# A nanobody against a FeoA domain

The target was a FeoA domain-containing protein from Desulfovibrionales.

Target sequence: MGAYPLNHFPSGSKVTISSLNAGNGARSKLYAMGLTPGTSIEITSCGGGPCRMKVRNSELVLGQGLASKILAFSSE

Starting nanobody, numbered sequentially: QVQLVETGGGLVQAGGSLRLSCAASGSTISDYDMGWFRQAPGKEREFVATIASDDGSTYYADSVKGRFTISRDNGKNMVYLQMHSLKPEDTAIYYCAAIPPLYTVSSNDYVYWGQGTQVTVSS

This is the structural model for those sequences.
Amino acid sequence: MGAYPLNHFPSGSKVTISSLNAGNGARSKLYAMGLTPGTSIEITSCGGGPCRMKVRNSELVLGQGLASKILAFSSE
Amino acid sequence: QVQLVETGGGLVQAGGSLRLSCAASGSTISDYDMGWFRQAPGKEREFVATIASDDGSTYYADSVKGRFTISRDNGKNMVYLQMHSLKPEDTAIYYCAAIPPLYTVSSNDYVYWGQGTQVTVSS
């Protein structure tokens, strides 16, 4: 099972971040929000423009461009 | 603070074309994902298109794919929506939005919206 961009998973998917394919600036912002390799995410939706997701007890909104640079695999 | 002003709306016959423009002021748009959303009477606002701040990648609602094209010119602080093959179902107020590429939901005041421009497609 390979890792796929975050925005390729259907709504309701539970995934684990594998790697970040992003430049240093974007990586730092993602890390500051807790989006690091090994982190579990529940994807709420990506079909309404930006992707909405739950990470720990927070809900984040992530643009399609950044979502496409986060590689994840299904946790379930 | 970002101010957004949409122009280019109007009345057009089905099958026609329009180009919407969004002029931004107050801040450069280069750090924002830019998007177009629309709202028809009695319906919730829906996503139309977005263009990413980092690499310029574009994403479209299924209902407009192949017919609409979003673009941006960071140097002019402008965003555009080129609309072709318009249908009566495309009739709506179209809003430009400046969206941070990453934010928490509790920070909704970071999304900036224009006042909208009316597009009416007659059959």

All structures and binding outcomes described here were predicted by computation, not measured in an assay.

## Trial 1

The binder with I99V and V105K was predicted to fall far short of the baseline, initially the starting design. In the binder's CDR3 loop, I99 had rested against target P50, while V105 touched target E59 and shared a backbone hydrogen bond with it. Valine may have reached P50 less well, and lysine's opportunity to pair with E59 did not save the variant. It could not be placed reliably on the target, so its contacts were unknown.

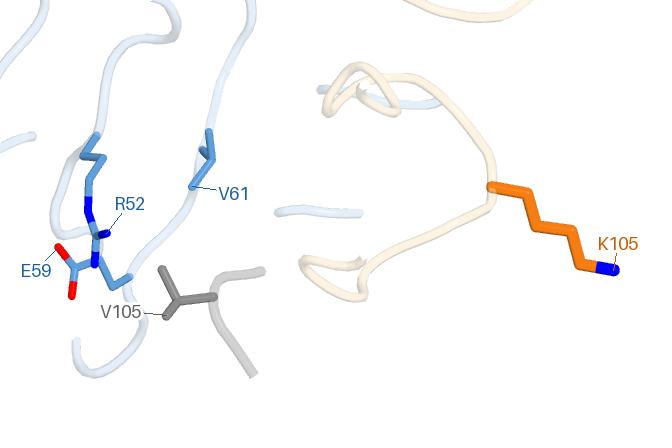
V105K, laid onto the earlier design's pose, near target R52, E59 and V61, with the old side chain gray, the new one orange and target residues blue. Each close-up shows one of several predicted models, with close polar atoms joined by dashes; the text goes by what most predictions agree on, which may be fewer bonds.

## Trial 2

For D55V with L102Y, the computed result was much weaker binding, with no dependable placement. D55, in CDR2, had formed a salt bridge with target K69, which uncharged valine cannot do. L102, in CDR3, had nestled among target K29, L30, M33 and L62, a largely nonpolar patch that tyrosine may have overcrowded.

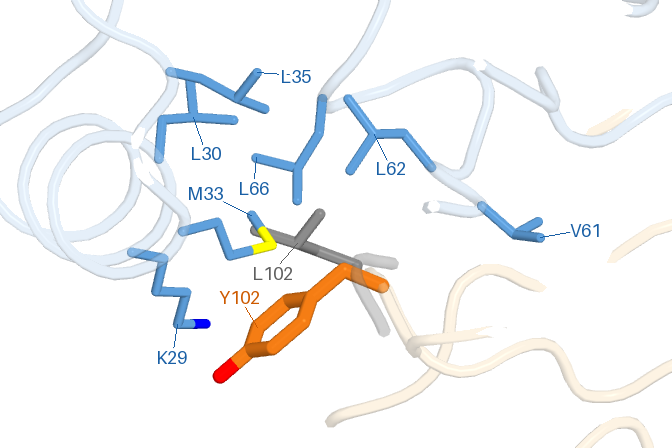
L102Y among target K29, L30, M33, L35, L62 and L66.

## Trial 3

With Y59A and L102I, predicted binding worsened sharply and the binder's position became uncertain. Its Y59, in CDR2, had lain against target Q64 and G65 and hydrogen-bonded to the Q64 backbone. Alanine has neither the ring nor the hydroxyl for this role. Isoleucine preserved leucine's size and nonpolar character but moved its branch point, with an effect that could not be separated from the loss of tyrosine.

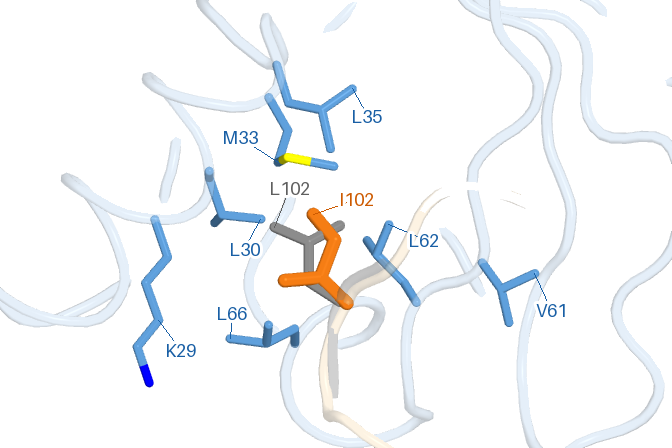
L102I among target K29, L30, M33, L35, L62 and L66.

## Trial 4

L102Y and Y103I probably left the binder holding the target far less tightly, and no convincing complex emerged. Besides enlarging residue 102, the pair altered CDR3 where Y103 had covered target V61 and hydrogen-bonded to it, backbone to backbone. Isoleucine retains those backbone groups, but may have been a poor replacement for the broad aromatic face.

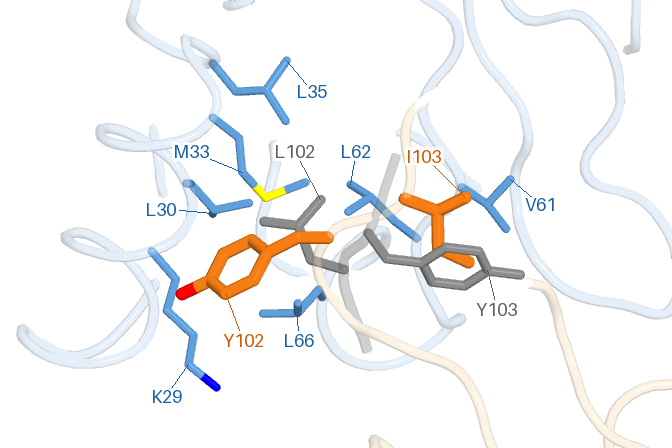
L102Y and Y103I near target K29, L30, M33, V61 and L62.

## Trial 5

The binder received D33E and Y59R, and the predicted outcome was a steep decline. D33, in CDR1, had only grazed target G63 and Q64, and glutamate extended its acidic group by one carbon. Arginine replaced the ring beside target Q64 and G65 with a flexible, charged chain. Without a trustworthy pose, neither substitution could be singled out.

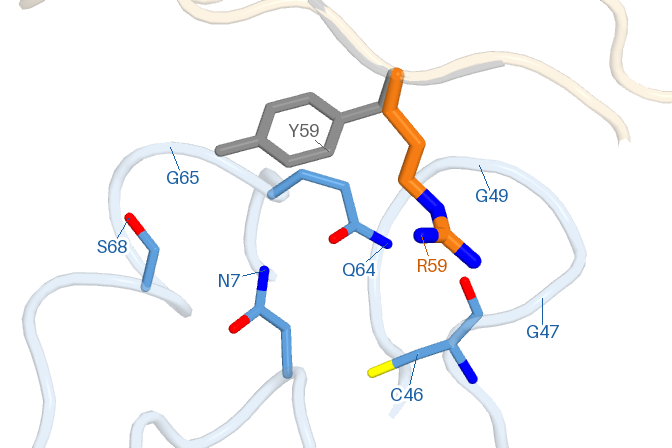
Y59R, laid onto the earlier design's pose, near target N7, Q64, G65 and S68.

## Trial 6

The binder with D54Y and Y103V was predicted to underperform the baseline badly, and its placement was unresolved. Like its CDR2 neighbor D55, D54 had formed a salt bridge with target K69. Tyrosine removed that charge, while valine at 103 offered less surface to target V61. Either change could have contributed.

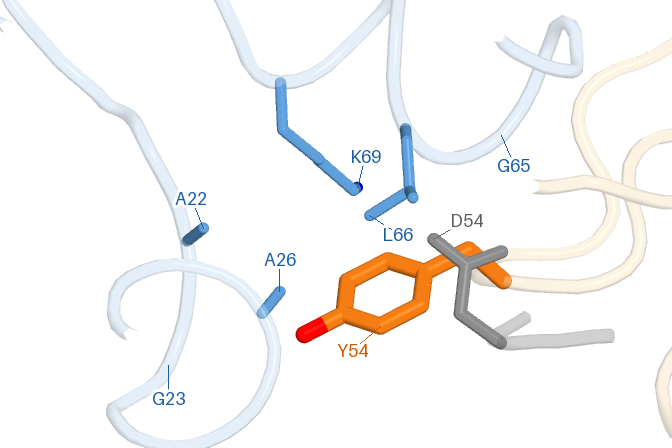
D54Y near target A26, G65, L66 and K69.

## Trial 7

Much weaker binding was computed for D55G with N108D, again without a reliable complex. Glycine removed the carboxylate that had paired with target K69 and may have loosened CDR2. N108, in CDR3, had made no consistent contact with the target, so the known contacts did not reveal the effect of adding a charge there.

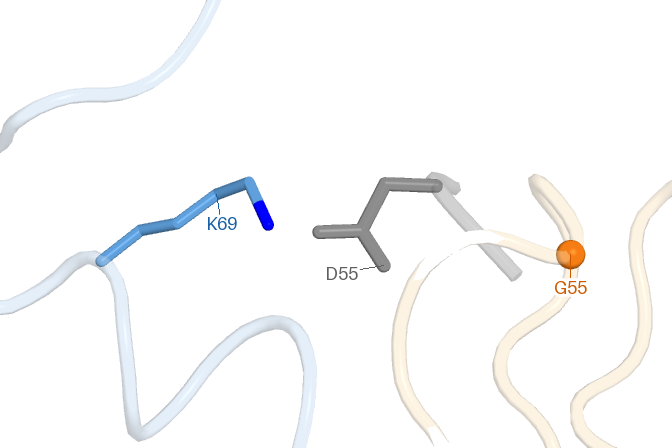
D55G, laid onto the earlier design's pose, beside target K69.

## Trial 8

Predicted binding worsened greatly with T50A and Y103S, and the binder found no settled position. Its T50, in CDR2, had touched target Q64, and its Y103 had covered target V61. Both replacements were smaller, and polar serine in particular seemed a poor partner for an exposed valine.

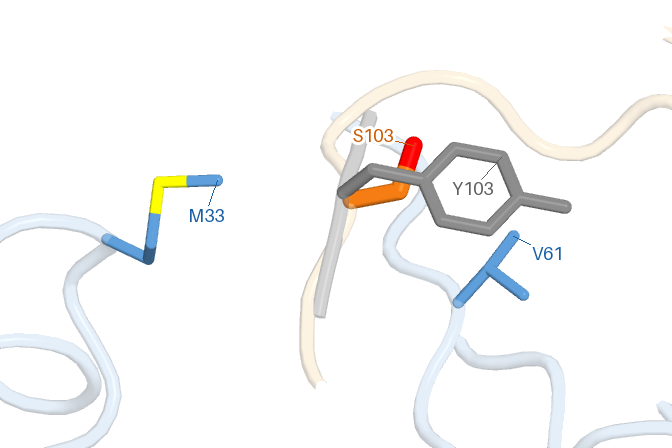
Y103S near target M33 and V61.

## Trial 9

A52G and S107P probably made binding far weaker, leaving the complex ill defined. The binder's A52, in CDR2, had merely brushed target G65, and S107, in CDR3, had no lasting contact. Such marginal contacts did not explain the loss. Because glycine frees a backbone and proline restricts it, altered loop shapes were a possible cause.

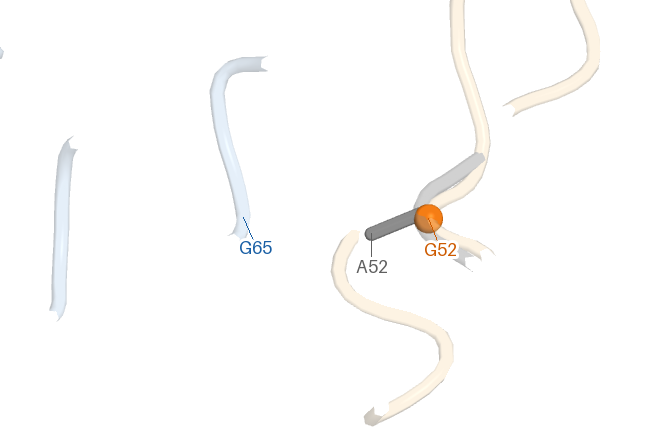
A52G, laid onto the earlier design's pose, beside target G65.

## Trial 10

The substitutions P101S and T104G were made in CDR3, and predicted binding declined severely, with no credible pose. P101 had shared a backbone hydrogen bond with target G63, and T104 had leaned against target M33 and L60. Serine may have relaxed a loop that proline held in shape, while glycine left no side chain to meet the nonpolar pair.

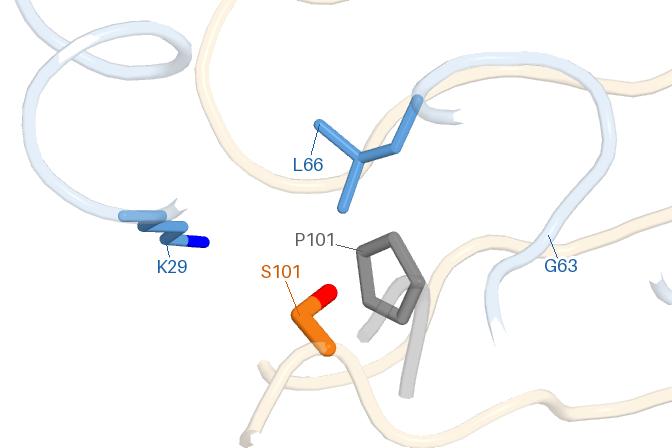
P101S near target K29, G63 and L66.

## Trial 11

The binder with Y59I and T104M was expected to bind much less well than the baseline, and could not be positioned with confidence. Isoleucine lacked tyrosine's ring and hydroxyl for engaging target Q64 and G65. Methionine seemed chemically suited to target M33 and L60, but any benefit would have been hidden in the combined result.

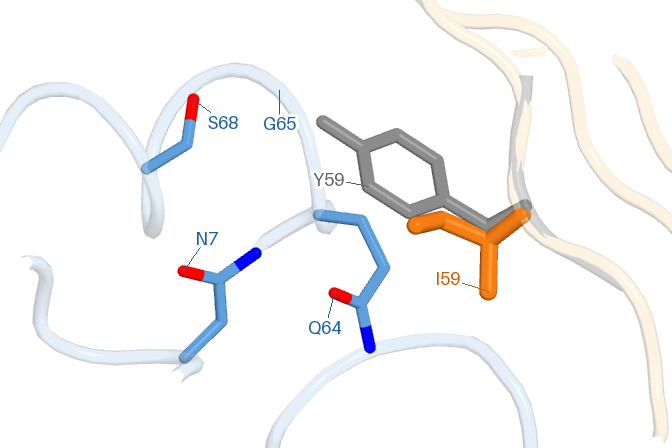
Y59I, laid onto the earlier design's pose, near target N7, Q64, G65 and S68.

## Trial 12

For D54N with I99M, the calculation gave far weaker binding and an uncertain arrangement. Asparagine kept roughly the shape of aspartate but lost the charge that attracted target K69. Methionine exchanged a branched side chain for a more flexible one beside target P50. Both substitutions looked conservative, yet together they were poorly tolerated.

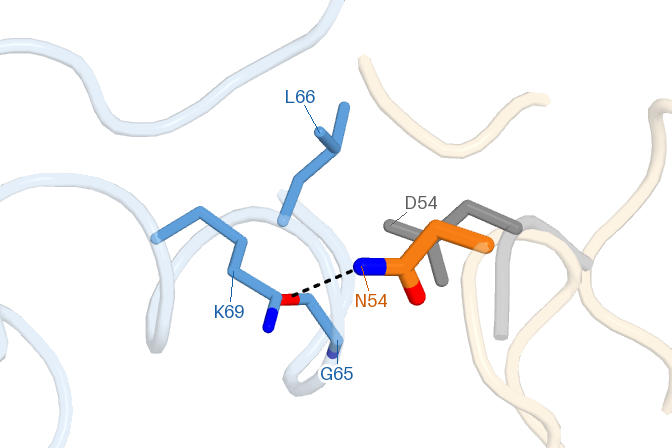
D54N near target G65, L66 and K69.

## Trial 13

With Y59R and L102Y, predicted binding was again much worse, and no dependable pose was found. The pair removed the binder's ring beside target Q64 and G65 and put a bulky one into the patch around target M33 and L62. Both had appeared in earlier unfavorable pairs, which cast suspicion on each without isolating either.

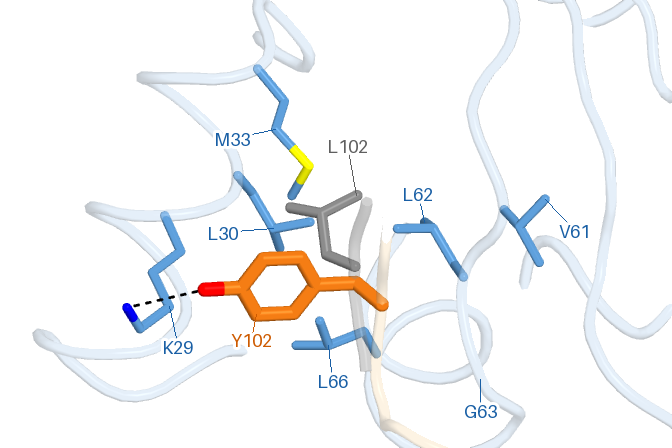
L102Y among target K29, L30, M33, L62 and L66.

## Trial 14

L102V and T104K probably left the binder gripping the target more tightly, and this variant became the baseline. V102 kept leucine's contacts with target M33 and L62 and reached L66, while those with K29 and L30 dropped away. The smaller side chain may have let CDR3 settle differently into the patch.

K104 touched target M33 and L60, as threonine had. No salt bridge appeared, suggesting that lysine's hydrocarbon stem served as packing surface. The gain belonged to the pair, since neither substitution was tested alone.

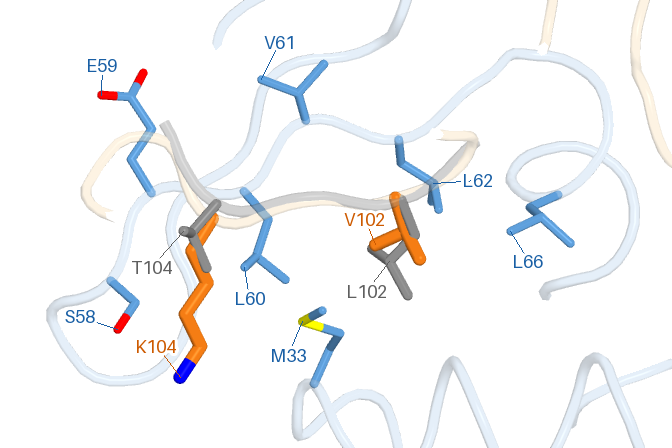
L102V and T104K near target M33, E59, L60, L62 and L66.

## Trial 15

D33E and V111D were added to the new baseline, and the predicted outcome was an improvement. Where the binder's D33 had only skimmed the target, E33 lay against G63 and hydrogen-bonded to the backbone of Q64, G65 and L66. These residues begin a helix, where free backbone NH groups suit a carboxylate, and the extra carbon plausibly brought it within reach. In CDR3, V111 had lacked a steady contact, and D111 just brushed target P50.

The framework contacts also shifted. Binder F37 took over from F47 against target G48 and G49, and binder R45 gained a hydrogen bond to the G48 backbone, while binder Y59 stopped resting on Q64. D33E had accompanied a large loss in trial 5, so its effect may have depended on context, or been masked by Y59R. Both substitutions were carried forward.

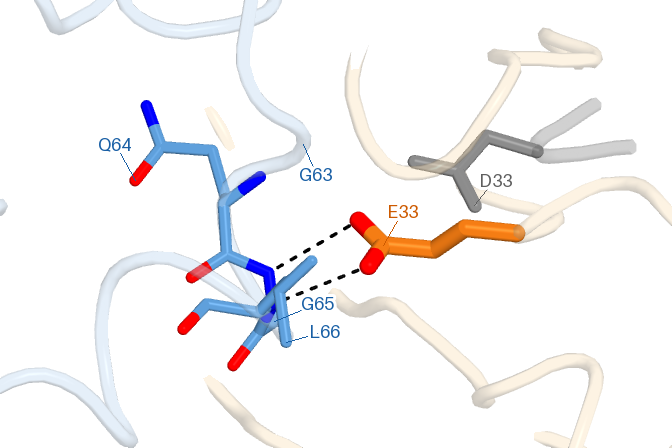
D33E beside target G63, Q64, G65 and L66.

## Trial 16

The binder with T50I and K104R was predicted to underperform the baseline by a wide margin. I50 pressed against target Q64 and G65, which threonine had by then touched only lightly. R104 kept the contacts with target M33 and L60 and added a hydrogen bond to the A32 backbone.

Elsewhere, binder E33 gained contact with target Q64, P101 met target L66, and D54 regained its salt bridge with target K69. However, E33 lost its hydrogen bond to the L66 backbone, and binder S57 lost one to K69. Isoleucine may have disturbed the fit at the start of the helix, although the contacts did not clearly account for so large a decline.

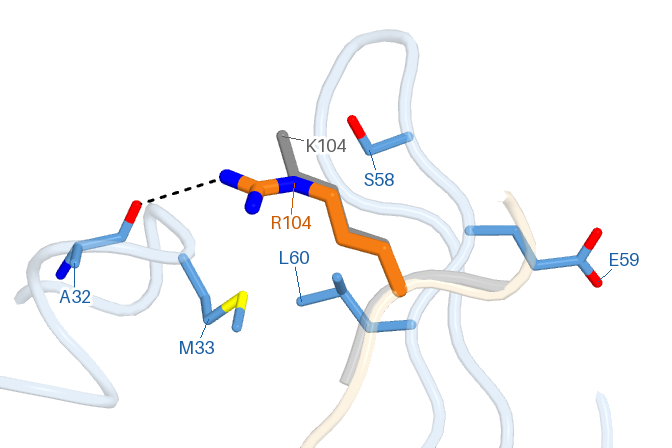
K104R near target A32, M33, E59 and L60.

## Trial 17

Far weaker binding was computed for E33Y with V105K, and the binder's placement became unreliable. Tyrosine could not be expected to reproduce glutamate's hydrogen bonds to the backbone of target Q64, G65 and L66. As in trial 1, lysine replaced the valine beside target E59, and the prospect of a charge pair brought no rescue.

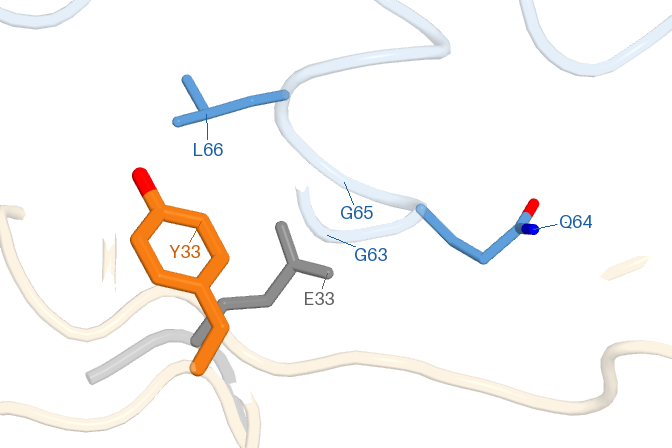
E33Y beside target G63, Q64, G65 and L66.

## What the target wants from a binder

The best design came from trial 15 and carried D33E, L102V, T104K and V111D. It was predicted to bind far better than the starting nanobody, with a confidently modelled interface.

Final sequence: QVQLVETGGGLVQAGGSLRLSCAASGSTISDYEMGWFRQAPGKEREFVATIASDDGSTYYADSVKGRFTISRDNGKNMVYLQMHSLKPEDTAIYYCAAIPPVYKVSSNDYDYWGQGTQVTVSS

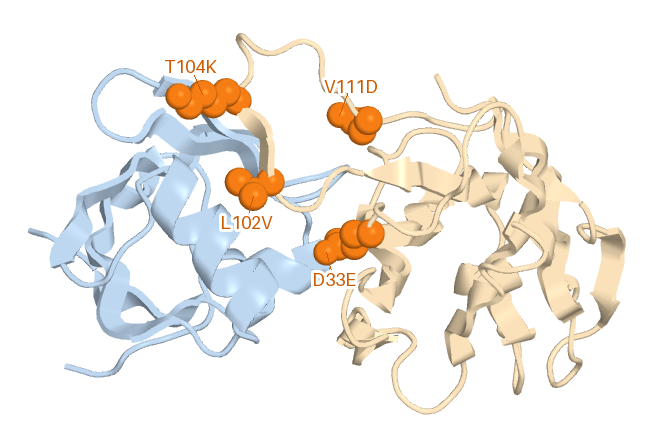
The whole final complex, with the target pale blue, the binder pale orange and side chains that differ from the start as orange spheres.

The predictions favored a CDR3 that paired with the target's backbone, with binder P101, Y103 and V105 bonded to target G63, V61 and E59. They favored a compact nonpolar residue at 102, where valine ultimately touched target K29, L30, M33, L62 and L66. An aromatic ring suited 103, lysine's stem suited 104 against target M33 and L60, and isoleucine at 99 met target P50.

At the target helix beginning with Q64, the preferred arrangement had glutamate at binder position 33 accepting backbone hydrogen bonds, with binder D55 and S57 engaging K69. Binder Y59 ended up hydrogen-bonded to target N7 and H8 and resting on S68. Framework residues F37, R45, F47 and W113 engaged the target's G47–G49 loop.

The predictions disfavored variants that replaced binder Y59 or Y103, removed the charge at 54 or 55, put tyrosine at 33 or 102 or lysine at 105, or introduced glycine into the contacting loops. Every trial changed two residues, so these cautions apply to the combinations tested and only tentatively to single substitutions.